Replacements in a minibinder against a TRAM domain-containing protein

The target was a TRAM domain-containing protein from Actinomycetota.

Target sequence: MGGASMIGLMGRVTGTVGPGLVGEVIVRVRGGAEHFLAHPVDGTGRIEPGTVVTVVEYMPPRTVYVTAAYGR

Starting minibinder: SIDELIKIVKKIKKKLKNGDSEYAEDFADLADKAVKNAKSAEEFEDLWEDFIEKYKDPKVEKDPLFKELLILFVQIYQALQELQNQ

Predicted complex (target, then binder):
Amino acid sequence: MGGASMIGLMGRVTGTVGPGLVGEVIVRVRGGAEHFLAHPVDGTGRIEPGTVVTVVEYMPPRTVYVTAAYGR
Amino acid sequence: SIDELIKIVKKIKKKLKNGDSEYAEDFADLADKAVKNAKSAEEFEDLWEDFIEKYKDPKVEKDPLFKELLILFVQIYQALQELQNQ
Repeated sequence: MGGASMIGLMGRVTGTVGPGLVGEVIVRVRGGAEHFLAHPVDGTGRIEPGTVVTVVEYMPPRTVYVTAAYGR
Repeated sequence: SIDELIKIVKKIKKKLKNGDSEYAEDFADLADKAVKNAKSAEEFEDLWEDFIEKYKDPKVEKDPLFKELLILFVQIYQALQELQNQ
């Protein structure tokens, strides 16, 4: 797929995401699940493993910014 | 739980009417389908992926309204998962 866009895809935290942390998420991409390094979007607190998130920004090749449903 | 989803959909529709009407209507329709059919979280995610593919455009992705839609989508997904786990 020529689409490098990750925006809007669903993910689940596997390593705590938060300010000053290098977190980890699994993101459902077409064709399977892939691991990404994860940072919270501005103003987001800690997001614990197991939390469902969506990708708000993508920093190729393997880094995303995420936000959780709960919290705003 | 179904009542909570209905409330979320109403909030989404209200917020989206103040933005770009093209993709706002499609998202509202997606949310309505999810609530009406009580679809699995996986089926909703597939519908959402199709929606994202349709609006894969840097101008849409940068729109603050679109970012709010992403948060509301996750709320719907999570509510569907909770129903499946009951």

The structures and effects described here all came from computational prediction, and binding was never measured.

Step 1, Gln78Met, left predicted binding unchanged. On the binder's fifth helix, Gln78 had only grazed target Ala69, whereas the more hydrophobic methionine rested against target Val52 and Tyr70. Losses elsewhere may have offset this: binder Glu61 lost its hydrogen bond to target Ser5, and binder Gln75 and Tyr77 left target Ala69 and Val52, respectively. The starting design remained the current lead.

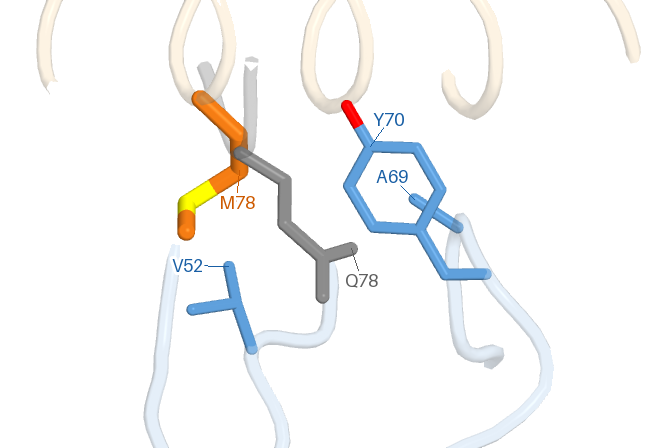
Gln78Met beside target Val52, Ala69 and Tyr70, with the old side chain gray, the new one orange and target residues blue. In every panel, a dashed line is a polar contact in that particular model; a bond that most other predictions lack is treated as absent in the text.

Step 2 made the replacement Glu61Met in the fourth helix, and predicted affinity was lower. The glutamate had hydrogen-bonded to target Ser5 and leaned on Ile7. Methionine is a poor hydrogen-bond partner, but the variant could not be placed reliably on the target, so the cause stayed uncertain. It was dropped.

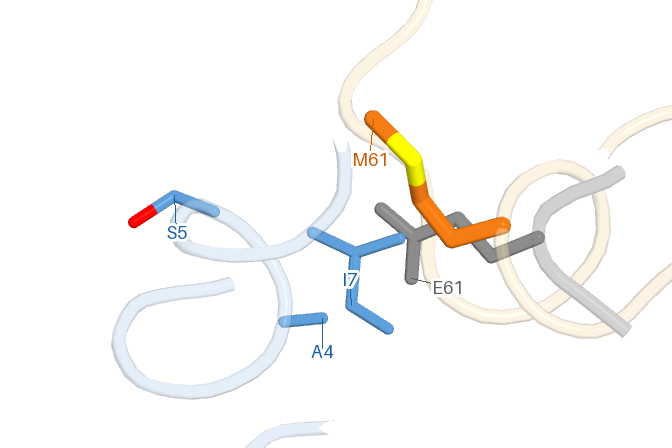
Glu61Met with target Ala4, Ser5 and Ile7.

In step 3, Glu53Lys made no appreciable difference to predicted binding. This third-helix glutamate had no consistent partner on the target, which may be why reversing its charge mattered little, although the variant's binding position was uncertain. Glu53 stayed.

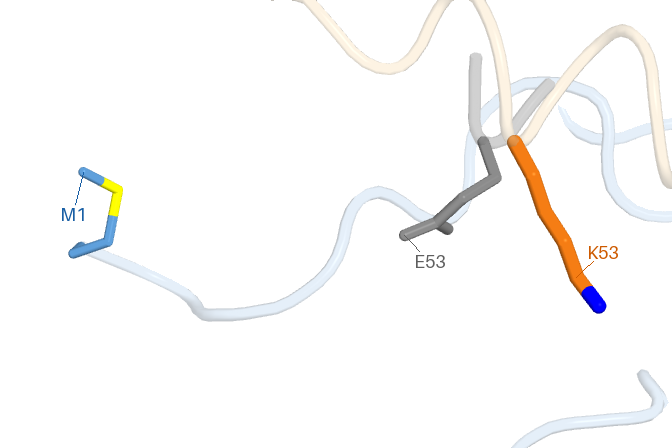
Glu53Lys with target Met1.

Ile52Phe, in step 4, was predicted to destabilize the complex. Ile52, also in the third helix, had lain against target Gly8. A rigid aromatic ring may fit poorly so close to the target backbone, but there was no dependable model to confirm this. It was not kept.

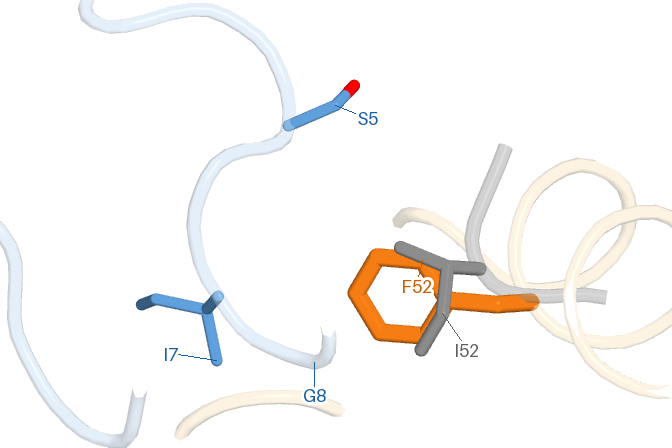
Ile52Phe near target Ser5, Ile7 and Gly8.

Step 5 combined Lys67Glu + Val74Tyr in the fifth helix, and the modelled interface deteriorated. Lys67 had touched target Val56 and formed a salt bridge with Glu57, while Val74 sat against target Val52, Thr54 and Ala69. Charge repulsion or crowding by the tyrosine could have been responsible; the new arrangement was too uncertain to tell. Both were discarded.

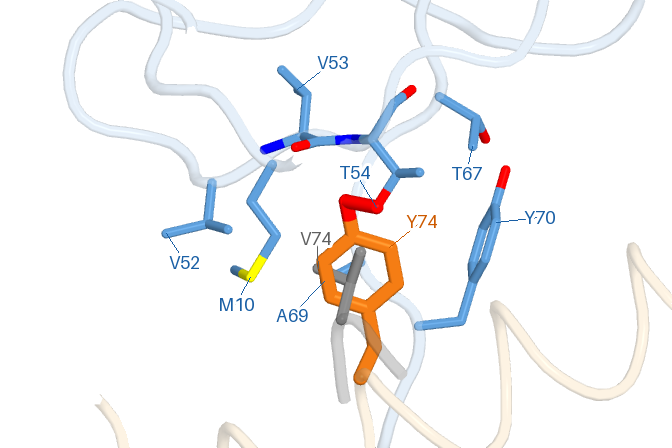
Val74Tyr among target Met10, Val52, Val53, Thr54, Thr67, Ala69 and Tyr70.

With Val74Trp + Gln78Phe in step 6, predicted binding was reduced. Binder Val74 and Gln78, a helical turn apart, had both faced the area around target Ala69, which may lack room for two large rings. No trustworthy binding position emerged, and the pair was set aside.

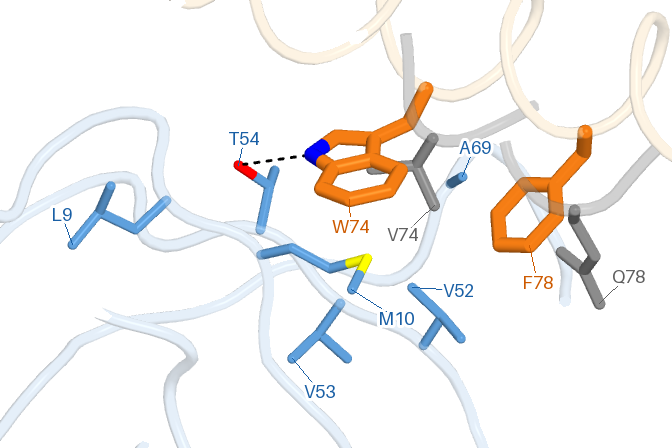
Val74Trp + Gln78Phe with target Leu9, Met10, Val52, Val53, Thr54 and Ala69.

Step 7, Glu45Lys + Glu61Pro, lowered predicted affinity. Glu45, in the third helix, had contacted target Met10 and paired with Arg28. Lysine could not keep that salt bridge, and proline may have distorted the helix facing target Ser5 and Ile7. The complex was poorly defined, neither effect was isolated, and the current lead stood.

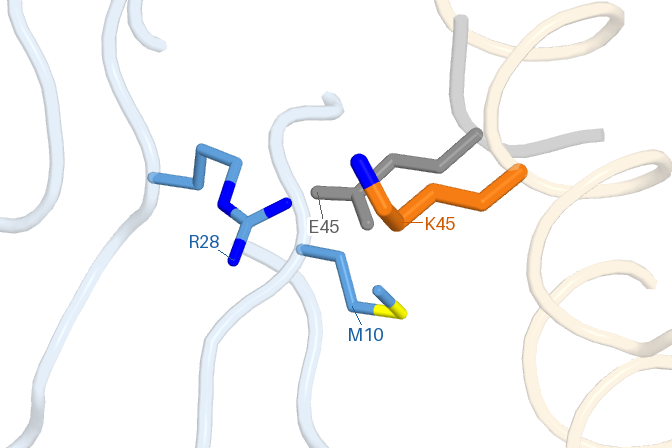
Glu45Lys beside target Met10 and Arg28.

In step 8, Ile52Val + Leu70Val reduced predicted binding. Both original residues had covered target Gly8, and Leu70, in the fifth helix, also reached Val56. Shorter side chains may have left this surface loosely covered, though the prediction settled on no clear arrangement. Neither was retained.

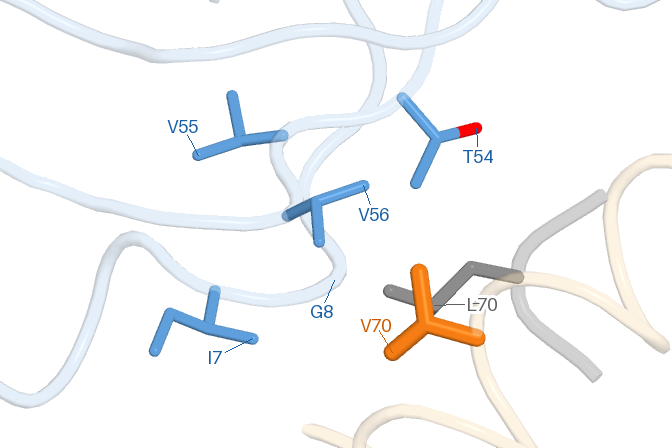
Leu70Val with target Ile7, Gly8, Thr54, Val55 and Val56.

Step 9 introduced Glu61His + Val74Leu, and the modelled interface improved. His61 stayed against target Ile7 without the hydrogen bond to Ser5. Leu74 kept target Thr54 and Ala69 and exchanged Val52 for Val53 and Ala68, while binder Glu49 gained a salt bridge to target Arg28. Leucine's longer, nonpolar side chain plausibly filled the site better than valine without the bulk of a ring, but its contribution was not separated from histidine's. This design became the current lead.

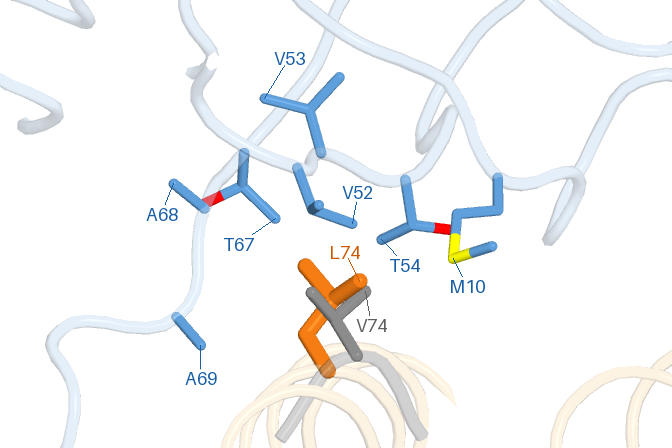
Val74Leu among target Met10, Val52, Val53, Thr54, Thr67, Ala68 and Ala69.

Predicted affinity was higher with Ile52Leu + Ile71Val in step 10. Ile52 had by then been touching target Gly8 and Leu9; leucine kept only Gly8. In the fifth helix, Ile71 had skimmed target Thr67 and Ala69, and the smaller valine settled against Ala69. Binder Tyr77 lost target Val52. These contacts did not clearly explain the gain, though leucine generally suits a helix better than isoleucine. Both replacements were carried forward.

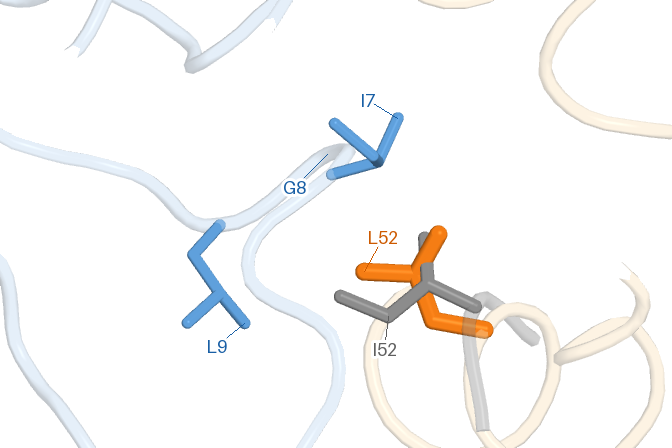
Ile52Leu near target Ile7, Gly8 and Leu9.

Step 11, Glu45Asp, left predicted affinity about the same. The shorter aspartate still touched target Met10 but lost the salt bridge to Arg28, suggesting that this ion pair contributed little. The current lead kept Glu45.

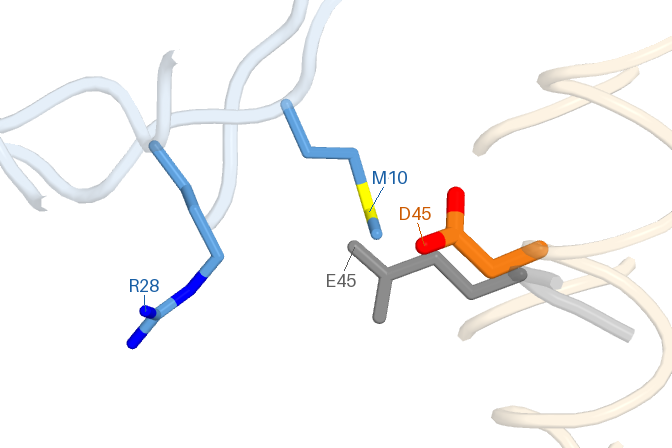
Glu45Asp beside target Met10 and Arg28.

Leu52Ala + Lys67Glu, in step 12, was predicted to destabilize the complex. The new residues still touched target Gly8 and Val56, respectively, but binder Leu70 lost target Val56 and binder Phe73 lost target Met10. New contacts from binder Asp46, Trp48 and Lys56 to target Arg28, Met10 and Ser5, in that order, apparently did not compensate. Alanine's small size may have shifted the packing, or Glu67 may have been repelled by target Glu57. The pair was dropped.

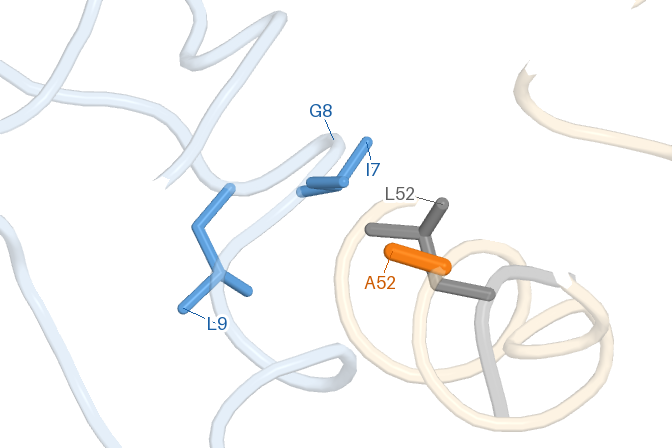
Leu52Ala near target Ile7, Gly8 and Leu9.

After Glu45Arg + Glu49Gln in step 13, predicted binding was essentially unchanged. Arg45 kept the contact with target Met10 while giving up the salt bridge to Arg28. Binder position 49, whose own bridge had not persisted, had no regular partner before or after. Charge at position 45 again seemed of little importance, and the current lead was retained.

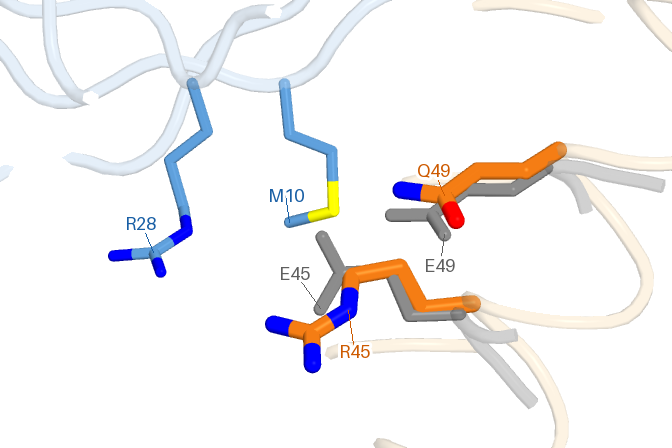
Glu45Arg + Glu49Gln with target Met10 and Arg28.

In step 14, Lys11Arg + Leu70Val gave lower predicted affinity. Binder position 11, in the first helix, did not engage the target with either residue. Val70 touched target Thr54 instead of Val56, making lost reach the likelier cause, consistent with step 8. Neither replacement was kept.

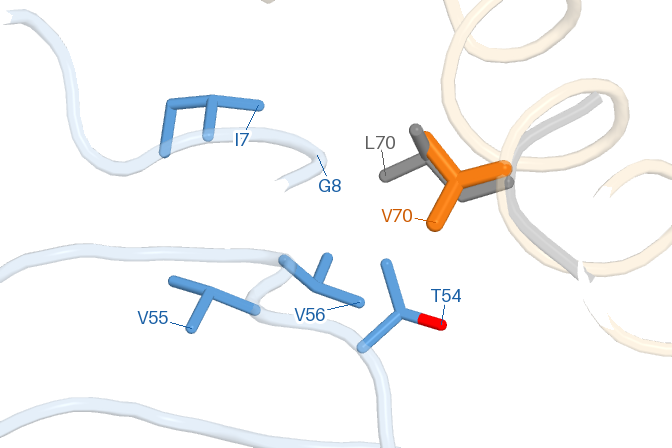
Leu70Val with target Ile7, Gly8, Thr54, Val55 and Val56.

Step 15 returned to Gln78Met, which was now predicted to stabilize the complex. The glutamine had brushed target Val52, Ala69 and Tyr70, and methionine only brushed Ala69, so contacts did not account for the gain. The contrast with step 1 suggested a dependence on the intervening replacements, perhaps nearby binder Leu74. Met78 joined the current lead.

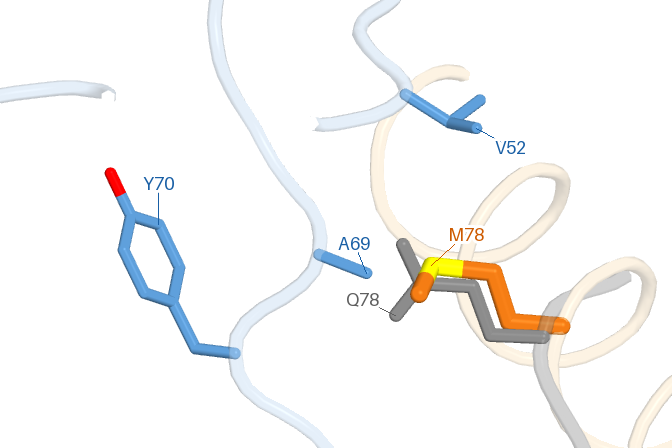
Gln78Met beside target Val52, Ala69 and Tyr70.

Predicted binding improved with Ala38Gly + Glu49Leu in step 16. Binder position 38 lay in a loop and made no lasting target contact as either residue. In the third helix, Leu49 lightly touched target Leu9, where the glutamate had lacked a stable partner. A nonpolar side chain may suit that edge, or glycine may have eased the loop, but so faint a contact explained little. Both were carried forward.

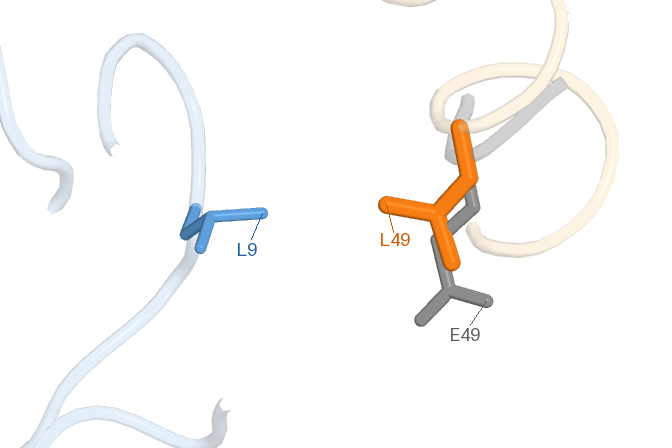
Glu49Leu beside target Leu9.

Step 17 brought Phe66Asn + Phe73Tyr to the fifth helix, and the modelled interface deteriorated. Asn66 lost the phenylalanine's faint contact with target Ile7. Tyr73 left target Met10 and only skimmed Gly8, and binder Glu45 also lost Met10. Weaker hydrophobic packing around that methionine was a plausible cause, though either replacement could have contributed. The current lead was unchanged.

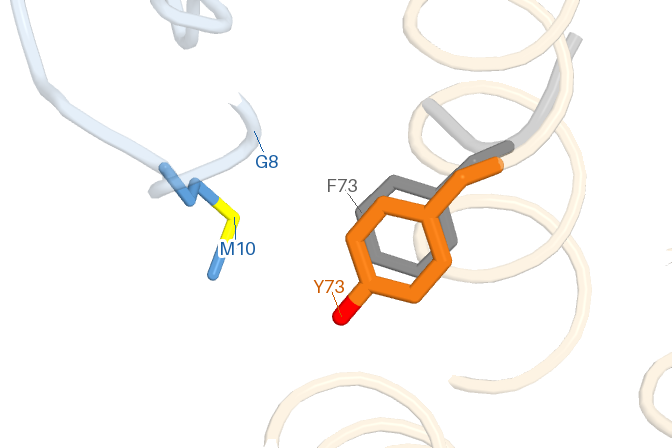
Phe73Tyr with target Gly8 and Met10.

In step 18, Leu52Arg + Glu53Pro reduced predicted binding. Arg52 kept target Gly8, added Leu9 and hydrogen-bonded to the backbone of Ser5 and Ile7. Binder Trp48 and Leu70 also gained packing against target Gly8 and Ile7, respectively. Pro53, like the glutamate, had no persistent target contact. Helix distortion by proline or the cost of burying arginine may have outweighed the added contacts, and both were rejected.

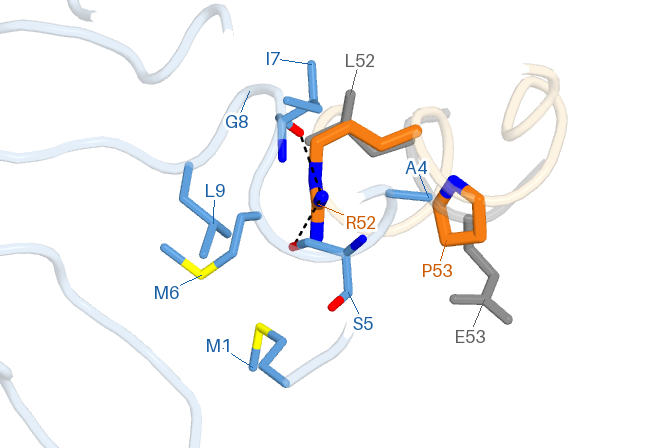
Leu52Arg + Glu53Pro with target Met1, Ala4, Ser5, Met6, Ile7, Gly8 and Leu9.

The best design overall came from step 16 and carried Ala38Gly + Glu49Leu + Ile52Leu + Glu61His + Ile71Val + Val74Leu + Gln78Met. Its predicted affinity was far higher than the starting design's, and its interface was modelled with confidence.

Final minibinder: SIDELIKIVKKIKKKLKNGDSEYAEDFADLADKAVKNGKSAEEFEDLWLDFLEKYKDPKVHKDPLFKELLVLFLQIYMALQELQNQ

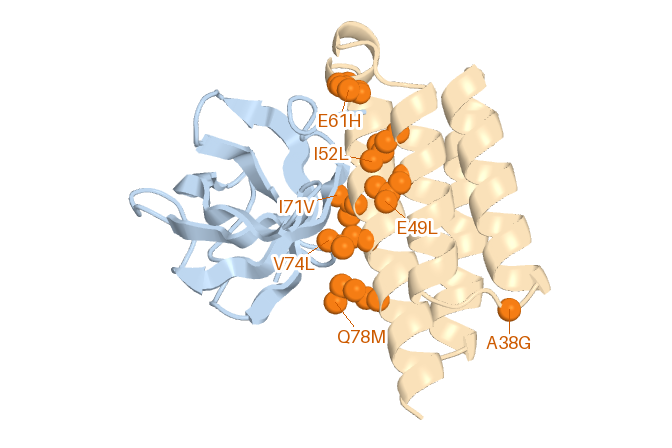
The final complex, with the target pale blue, the binder pale orange and side chains differing from the start as orange spheres.

The predictions favored a largely hydrophobic face on the binder's fifth helix, with medium-sized aliphatic residues against the target's strands. Binder Leu74 sat at its center, touching target Met10, Val52, Val53, Thr54, Ala68 and Ala69. Binder Leu70 covered target Val56, Val71 met Ala69, and Phe73 and Tyr77 lay on Met10. Around target Ile7 and Gly8, the favored binder residues were His61, Leu52 and Trp48, the last hydrogen-bonding to the Gly8 backbone. Binder Gln75 similarly bonded to the backbone of target Ala69, and binder Lys67 paired with target Glu57. The charge at binder position 45 appeared dispensable, while Met78 helped only in the later background.

The predictions disfavored phenylalanine at binder position 52 and methionine at 61. They also went against combinations with large rings at 74, shortened side chains at 52 or 70, glutamate at 67, more polar residues at 66 and 73, or proline in a helix, although none of these was tested alone.